Client: The target is a DUF6916 domain-containing protein from Rhodothermales: MSTLSKREHFEGKEGMTLKVHLDEQTTAELTQIDYNDKSNEQVDGFSAVFEGPVDQAFDQDLHRVEHPDAGPGELFLVPVVGGDPQKRHYELTVANLKDKPPGGDTKGE

The starting minibinder is: SDRDEYVEVQLSIAQDRFERNGDEFDEEVEDEIREAIEEAIEEGANDAQPITEYVAKFVRELIEERKKRQ

The two are predicted to dock like this:
Amino acid sequence: MSTLSKREHFEGKEGMTLKVHLDEQTTAELTQIDYNDKSNEQVDGFSAVFEGPVDQAFDQDLHRVEHPDAGPGELFLVPVVGGDPQKRHYELTVANLKDKPPGGDTKGE
Amino acid sequence: SDRDEYVEVQLSIAQDRFERNGDEFDEEVEDEIREAIEEAIEEGANDAQPITEYVAKFVRELIEERKKRQ
Repeated sequence: MSTLSKREHFEGKEGMTLKVHLDEQTTAELTQIDYNDKSNEQVDGFSAVFEGPVDQAFDQDLHRVEHPDAGPGELFLVPVVGGDPQKRHYELTVANLKDKPPGGDTKGE
Repeated sequence: SDRDEYVEVQLSIAQDRFERNGDEFDEEVEDEIREAIEEAIEEGANDAQPITEYVAKFVRELIEERKKRQ
């Protein structure tokens, strides 16, 4: 499974479309509309907001998606309120502790 | 500390979500969410996905609870 929750796949990518698999036969297309850096000295984090069709809504879960640059993988998408009632909005949020400097091995590398 | 900085990032995410749903983010709400984040961390979860999912569920439930009390 590809690791899709990397900053490089979403930073500066407003306008990009994701395919979200709703079931074996059905996909919804989401468009990225926002990106926010959430990092500090100890945390590598970001959020991205997507909009999608109101008639293909889905609930909070880990969803199978296809990223145009990174390919297939999974993303945890959370429905959020947006300003446009003609659209559904979803947020991807990533927050990871930064690793120790090289020479430390506490995370199974 | 690493923990304090992680708590602040998770809290920022939760605040955005809470305010996006149209609710006021006051000190009581902040305290409740901060405690939930710290509890998730103390249970030994160093995997960002379980912590993020727990906090998202907590925030959703808190928003619903406050609407019932309004």

Consultant: All structures and binding outcomes here are computed predictions, not measurements.

Client: In the binder's first helix, I13 rests against target K38 and T93. What does I13->K do?

Consultant: Predicted affinity is far lower, and no reliable binding pose emerges. Lysine probably sacrifices hydrophobic packing while bringing a positive charge up against target K38.

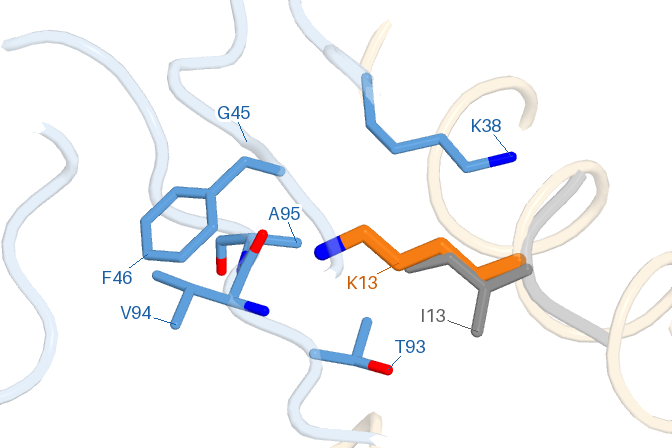
I13->K is overlaid on the earlier pose near target K38 and T93, with the old side chain gray, the new one orange and target residues blue. Each close-up shows one of several predicted models, with close polar atoms joined by dashes; the discussion ignores those that don't recur across predictions.

Client: And E5->F? This first-helix glutamate hydrogen-bonds to target N40 and Q42, close to the like-charged E41.

Consultant: Predicted affinity is about the same. Phenylalanine lies against all three and keeps the backbone hydrogen bond to target N40, which may matter more than the side chain.

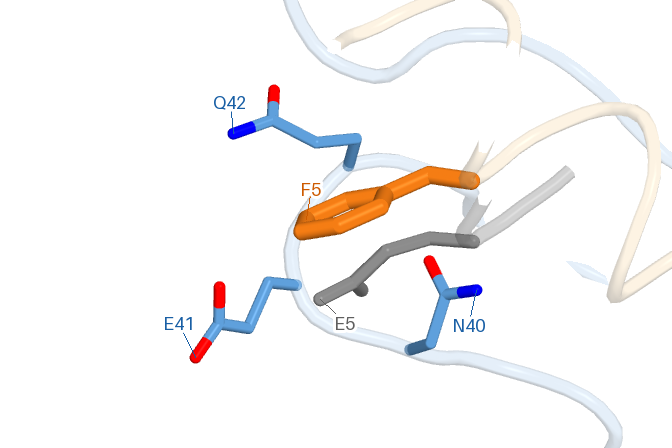
E5->F is shown with target N40, E41 and Q42.

Client: Next door, binder Y6 contacts target V43 and A95. What about Y6->L?

Consultant: It is predicted to strengthen binding and becomes the running best. Leucine keeps only target V43, but binder Q49 gains a hydrogen bond to target T93's backbone, and binder K57 meets target F76. The smaller side chain may let the third helix settle closer.

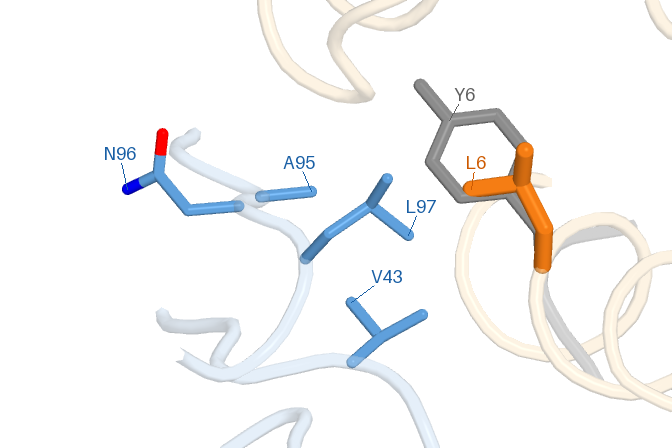
Y6->L is shown with target V43 and A95.

Client: What about E5->D + R60->G? Binder E5 meets target N40 and Q42, while R60, in the third helix, salt-bridges target D59 and touches Q60.

Consultant: The predicted effect is neutral, so neither is kept. Aspartate adds a hydrogen bond to target Q42's backbone, glycine makes no lasting contact, and hydrogen bonds to target T93 disappear. The salt bridge seems dispensable, though effects could cancel.

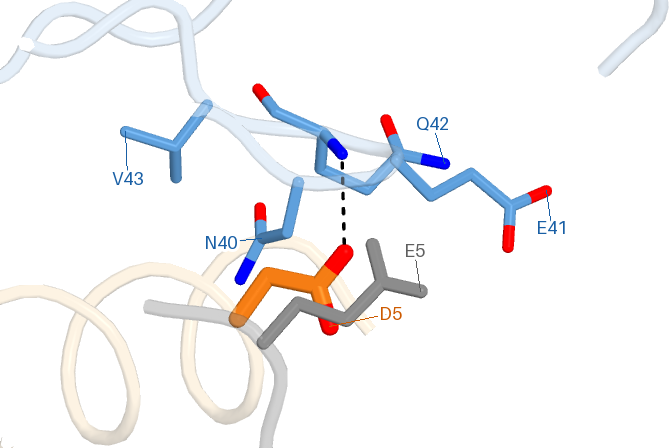
E5->D is shown with target N40 and Q42.

Client: And I13->F + R69->Q? Binder I13 now touches target T93, and R69, near the C-terminus, has no stable contact.

Consultant: This design is expected to be a stronger binder, and both substitutions carry forward. Phenylalanine reaches target K38, F46, T93 and V94, while binder Q69 stays off the interface. The ring plausibly fills this site better, despite lost hydrogen bonds to target T93, but its effect isn't isolated.

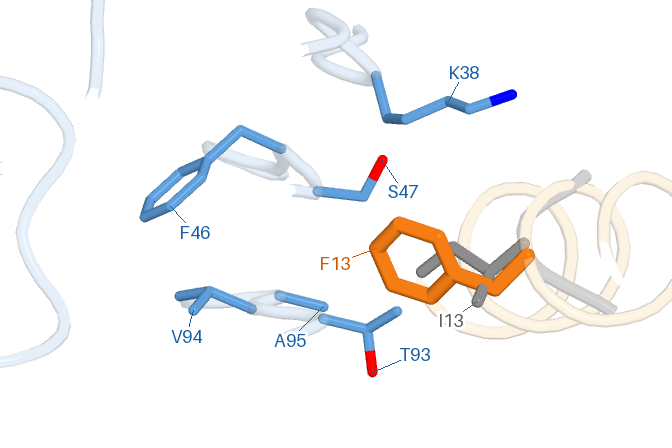
I13->F is shown with target K38, F46, T93 and V94.

Client: With binder F13 in that site and R60 paired with target D59, how does F13->W + R60->K fare?

Consultant: The predicted effect is strongly negative, with no dependable pose. Lysine preserves the charge, and the design with glycine there was tolerated, so I suspect tryptophan is too bulky.

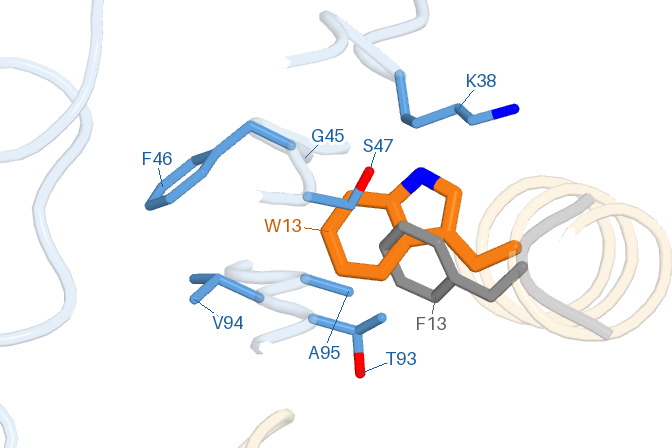
F13->W is overlaid on the earlier pose near target K38, F46 and T93.

Client: What of E8->K + K57->R? Binder E8, in the first helix, has no regular partner, and K57 leans on target F76.

Consultant: Predicted affinity hardly moves, and the running best stands. Binder K8 grazes target N40, while arginine keeps target F76 and adds a salt bridge to D61. Lost contacts with target E41 and Q42 may offset that.

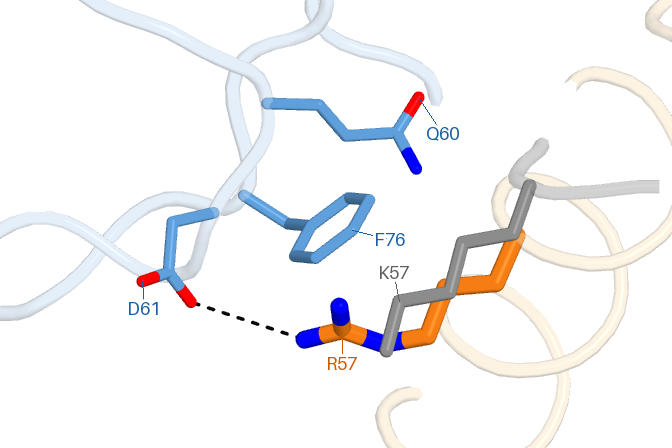
K57->R is shown with target D61 and F76.

Client: And Q10->V + F13->T + Q49->L? Binder F13 sits against target F46 and its neighbors; Q10 only brushes target A95, and Q49 target S5, L62 and F76.

Consultant: It is expected to be a much weaker binder, and its placement is uncertain. Small, polar threonine probably can't replace the ring's packing, though the other substitutions may contribute.

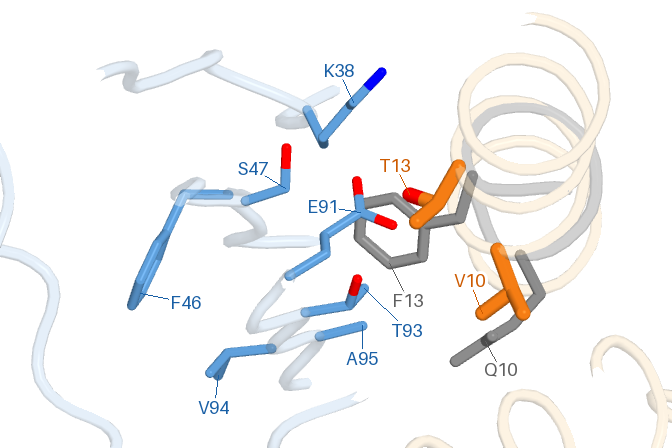
F13->T and Q10->V are shown with target F46, T93 and A95.

Client: How about N21->L + T52->D + R60->Y? Binder N21 skims target V81, T52 touches target T93, and R60 pairs with target D59.

Consultant: Predicted binding is essentially unchanged, so none is kept. Leucine rests on target V81, aspartate hydrogen-bonds to target A95's backbone, and tyrosine covers target Q60, V78 and P79. These gains may merely balance losing the salt bridge and a contact with target V80.

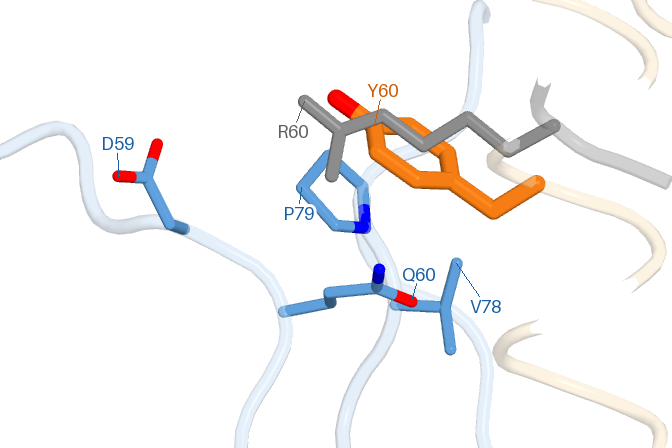
R60->Y is shown with target D59, Q60, V78 and P79.

Client: And D2->I + E53->I + R60->T? Binder D2 touches target Q42 and L97, E53 lies on target F76, and R60 still pairs with target D59.

Consultant: Predicted affinity is higher, making this the running best. Binder I2 keeps target Q42, I53 keeps target F76, and T60 hydrogen-bonds to target Q60. Isoleucine likely suits the aromatic surface better than glutamate, but the credit can't be divided.

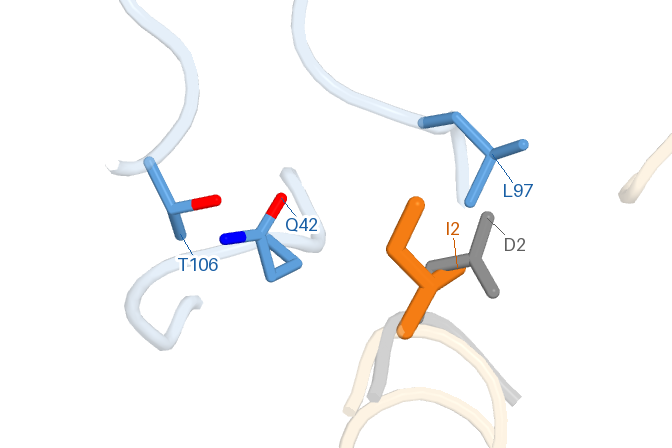
D2->I is shown with target Q42 and L97.

Client: What does K57->Q + T60->D do, where the binder meets target F76 and Q60, respectively?

Consultant: It is predicted to weaken binding greatly. Glutamine only grazes target Q60, aspartate shifts to target V81, and binder positions 56 and 57 lose target F76. Lost packing and a more negative charge near target D59 and D61 could both hurt.

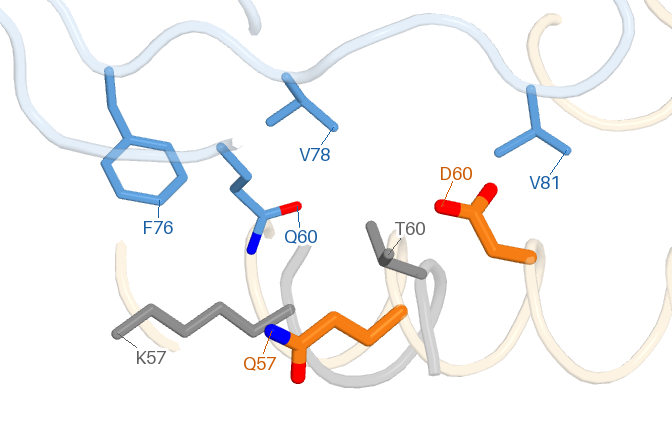
T60->D and K57->Q are shown with target Q60, F76 and V81.

Client: And F13->Y + N21->F + I53->L? Binder F13 nestles among target K38, F46, S47, T93 and V94, N21 skims target V81, and I53 contacts target F76.

Consultant: Predicted affinity is much lower, with no trustworthy pose. Tyrosine's hydroxyl may not fit the snug site, although the other substitutions cloud that reading.

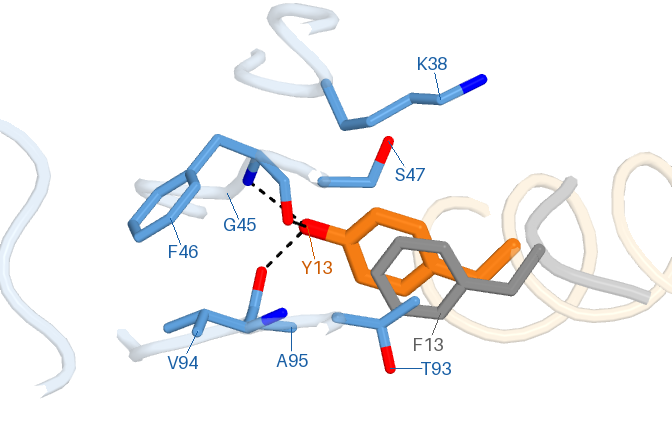
F13->Y is shown with target K38, F46, S47 and T93.

Client: What about Q10->F + A56->W? Binder Q10 brushes target A95, and A56, in the third helix, sits on target F76.

Consultant: The predicted effect is large and negative. Phenylalanine meets target A95, and tryptophan contacts target F76 and hydrogen-bonds to T93, but binder T52 and K57 lose their hold on those residues. The bulk may be displacing the helix.

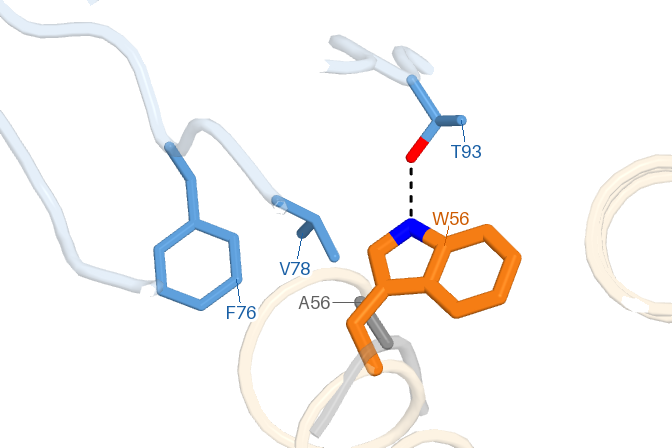
A56->W is shown with target F76, V78 and T93.

Client: And Q49->L + I53->V? Binder Q49 lightly touches target T93 through A95, while I53 lies on target F76.

Consultant: Predicted affinity is similar, so neither stays. Leucine makes no lasting contact, and valine keeps target F76, suggesting a smaller hydrophobic residue suffices there.

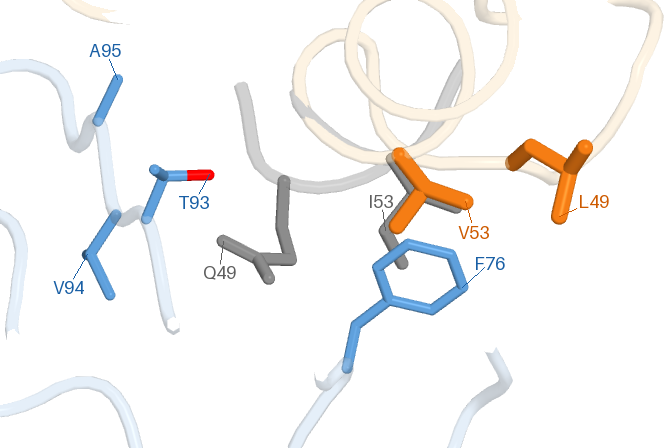
I53->V and Q49->L are shown with target F76 and T93 through A95.

Client: Binder E5 now hydrogen-bonds to target N40 and the backbones of E41 and Q42. What does E5->A do?

Consultant: The predicted effect is negligible, and the running best stands. Alanine retains the backbone bond to target N40 and touches Q42. Perhaps relief from target E41's like charge offsets the lost bonds.

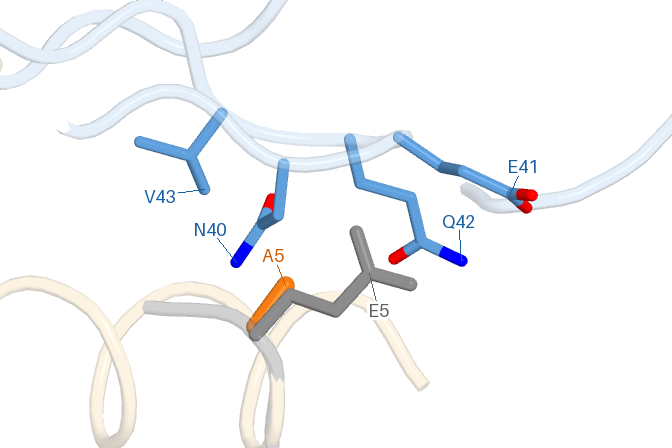
E5->A is shown with target N40, E41 and Q42.

Client: And E5->A + Q10->N + N46->G? Binder E5 holds that same target loop, Q10 brushes target A95, and N46, in a binder loop, has no stable contact.

Consultant: Predicted affinity stays level, so none is kept. Alanine holds target N40 through its backbone, asparagine loses touch, and glycine grazes target L97. The old side chains appear nonessential.

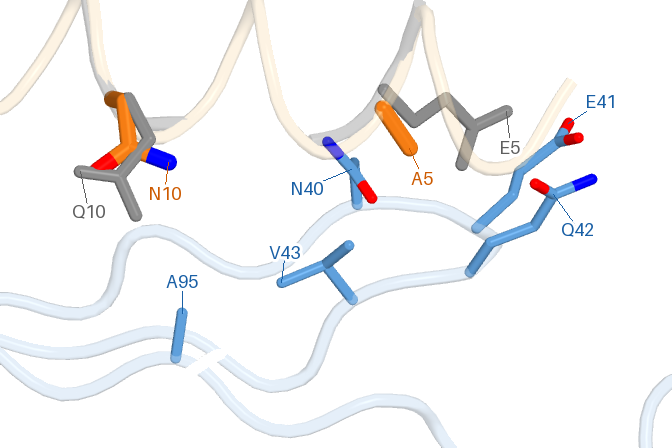
E5->A and Q10->N are shown with target N40, Q42 and A95.

Client: What about V7->I + K68->R, in the first and third helices? Neither old residue consistently touches the target.

Consultant: The predicted effect is positive, and both carry forward. Neither new residue contacts the target, although binder Q49 gains a hydrogen bond to target A95's backbone. The contacts offer no direct explanation.

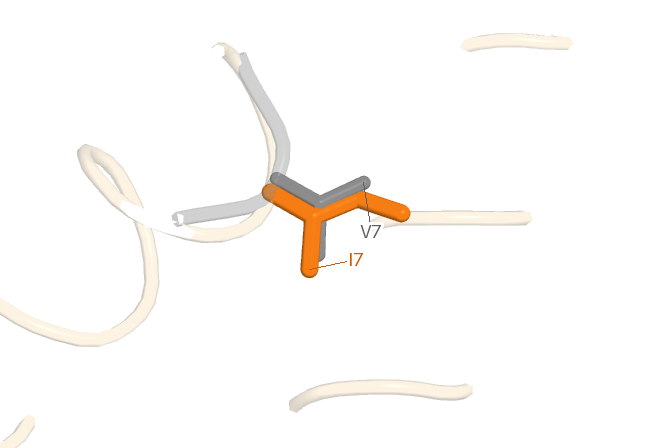
V7->I is shown with no target residue close enough to draw.

Client: And E30->R, at a second-helix position with no target partner?

Consultant: No real change in binding is predicted, so it isn't kept. Arginine also finds no partner, probably leaving the charge reversal too remote to matter.

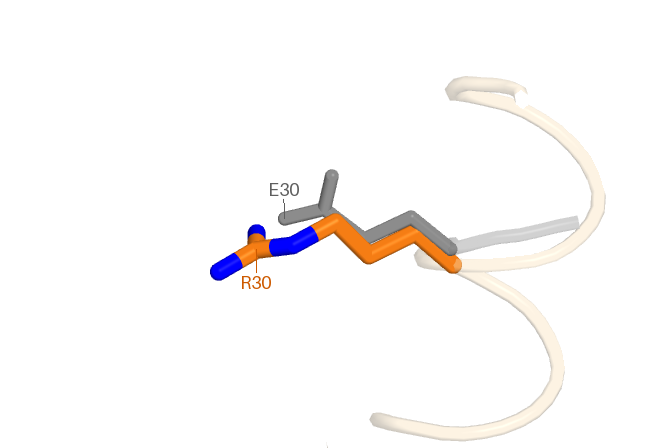
E30->R is shown with no target residue close enough to draw.

Client: How does E5->A + G44->A fare? Binder E5 contacts target N40 through Q42, and G44 sits in a binder loop off the interface.

Consultant: It is expected to be a weaker binder. Binder A5 keeps target N40 and Q42, A44 makes no contact, and Q49 loses its hydrogen bond to target T93's backbone. Since E5->A alone was neutral earlier, the loop may need glycine's flexibility, though that isn't isolated.

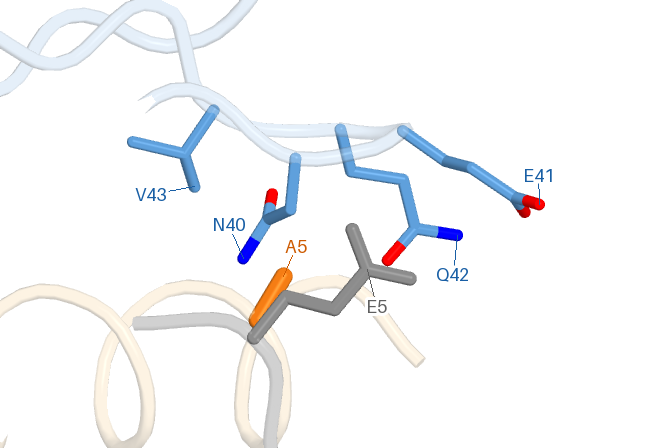
E5->A is shown beside target N40 through V43.

Client: Which design is best overall?

Consultant: The one carrying D2->I + Y6->L + V7->I + I13->F + E53->I + R60->T + K68->R + R69->Q. Its predicted affinity is far higher than the start's, and its interface is confidently modelled: SIRDELIEVQLSFAQDRFERNGDEFDEEVEDEIREAIEEAIEEGANDAQPITIYVAKFVTELIEERKRQQ

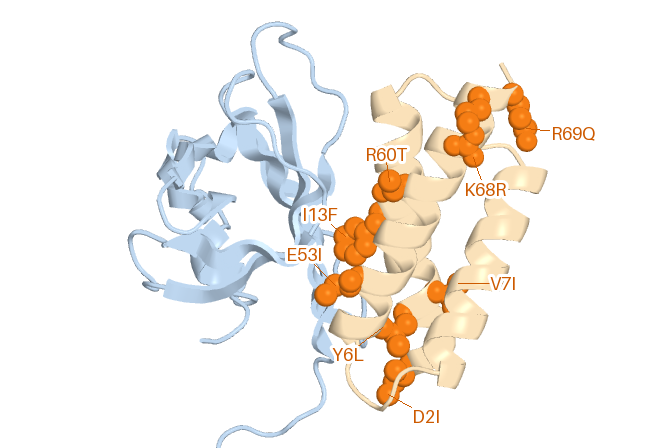
The final complex shows the target in pale blue and the binder in pale orange, with changed side chains as orange spheres.

Client: What does this target want from a binder?

Consultant: The predictions favor hydrophobic side chains of the right size against its strands. On the binder's first helix, that means F13 against target F46, T93 and V94, and L6 against target V43 and L97. Around them, binder D16 and R20 form salt bridges with target K38 and E91, respectively, while binder position 5 tolerates varied side chains.

On the third helix, they favor isoleucine or valine at 53, a small residue at 56 and a long, positive one at 57, all around target F76. Binder Q49 and T60 add hydrogen bonds, though the designs don't establish either as essential.

They argue against lysine at binder position 13. Less certainly, because these came with other substitutions, they disfavor tryptophan, tyrosine or threonine there, bulky rings at 10 and 56, aspartate at 60 with loss of K57, and replacing G44.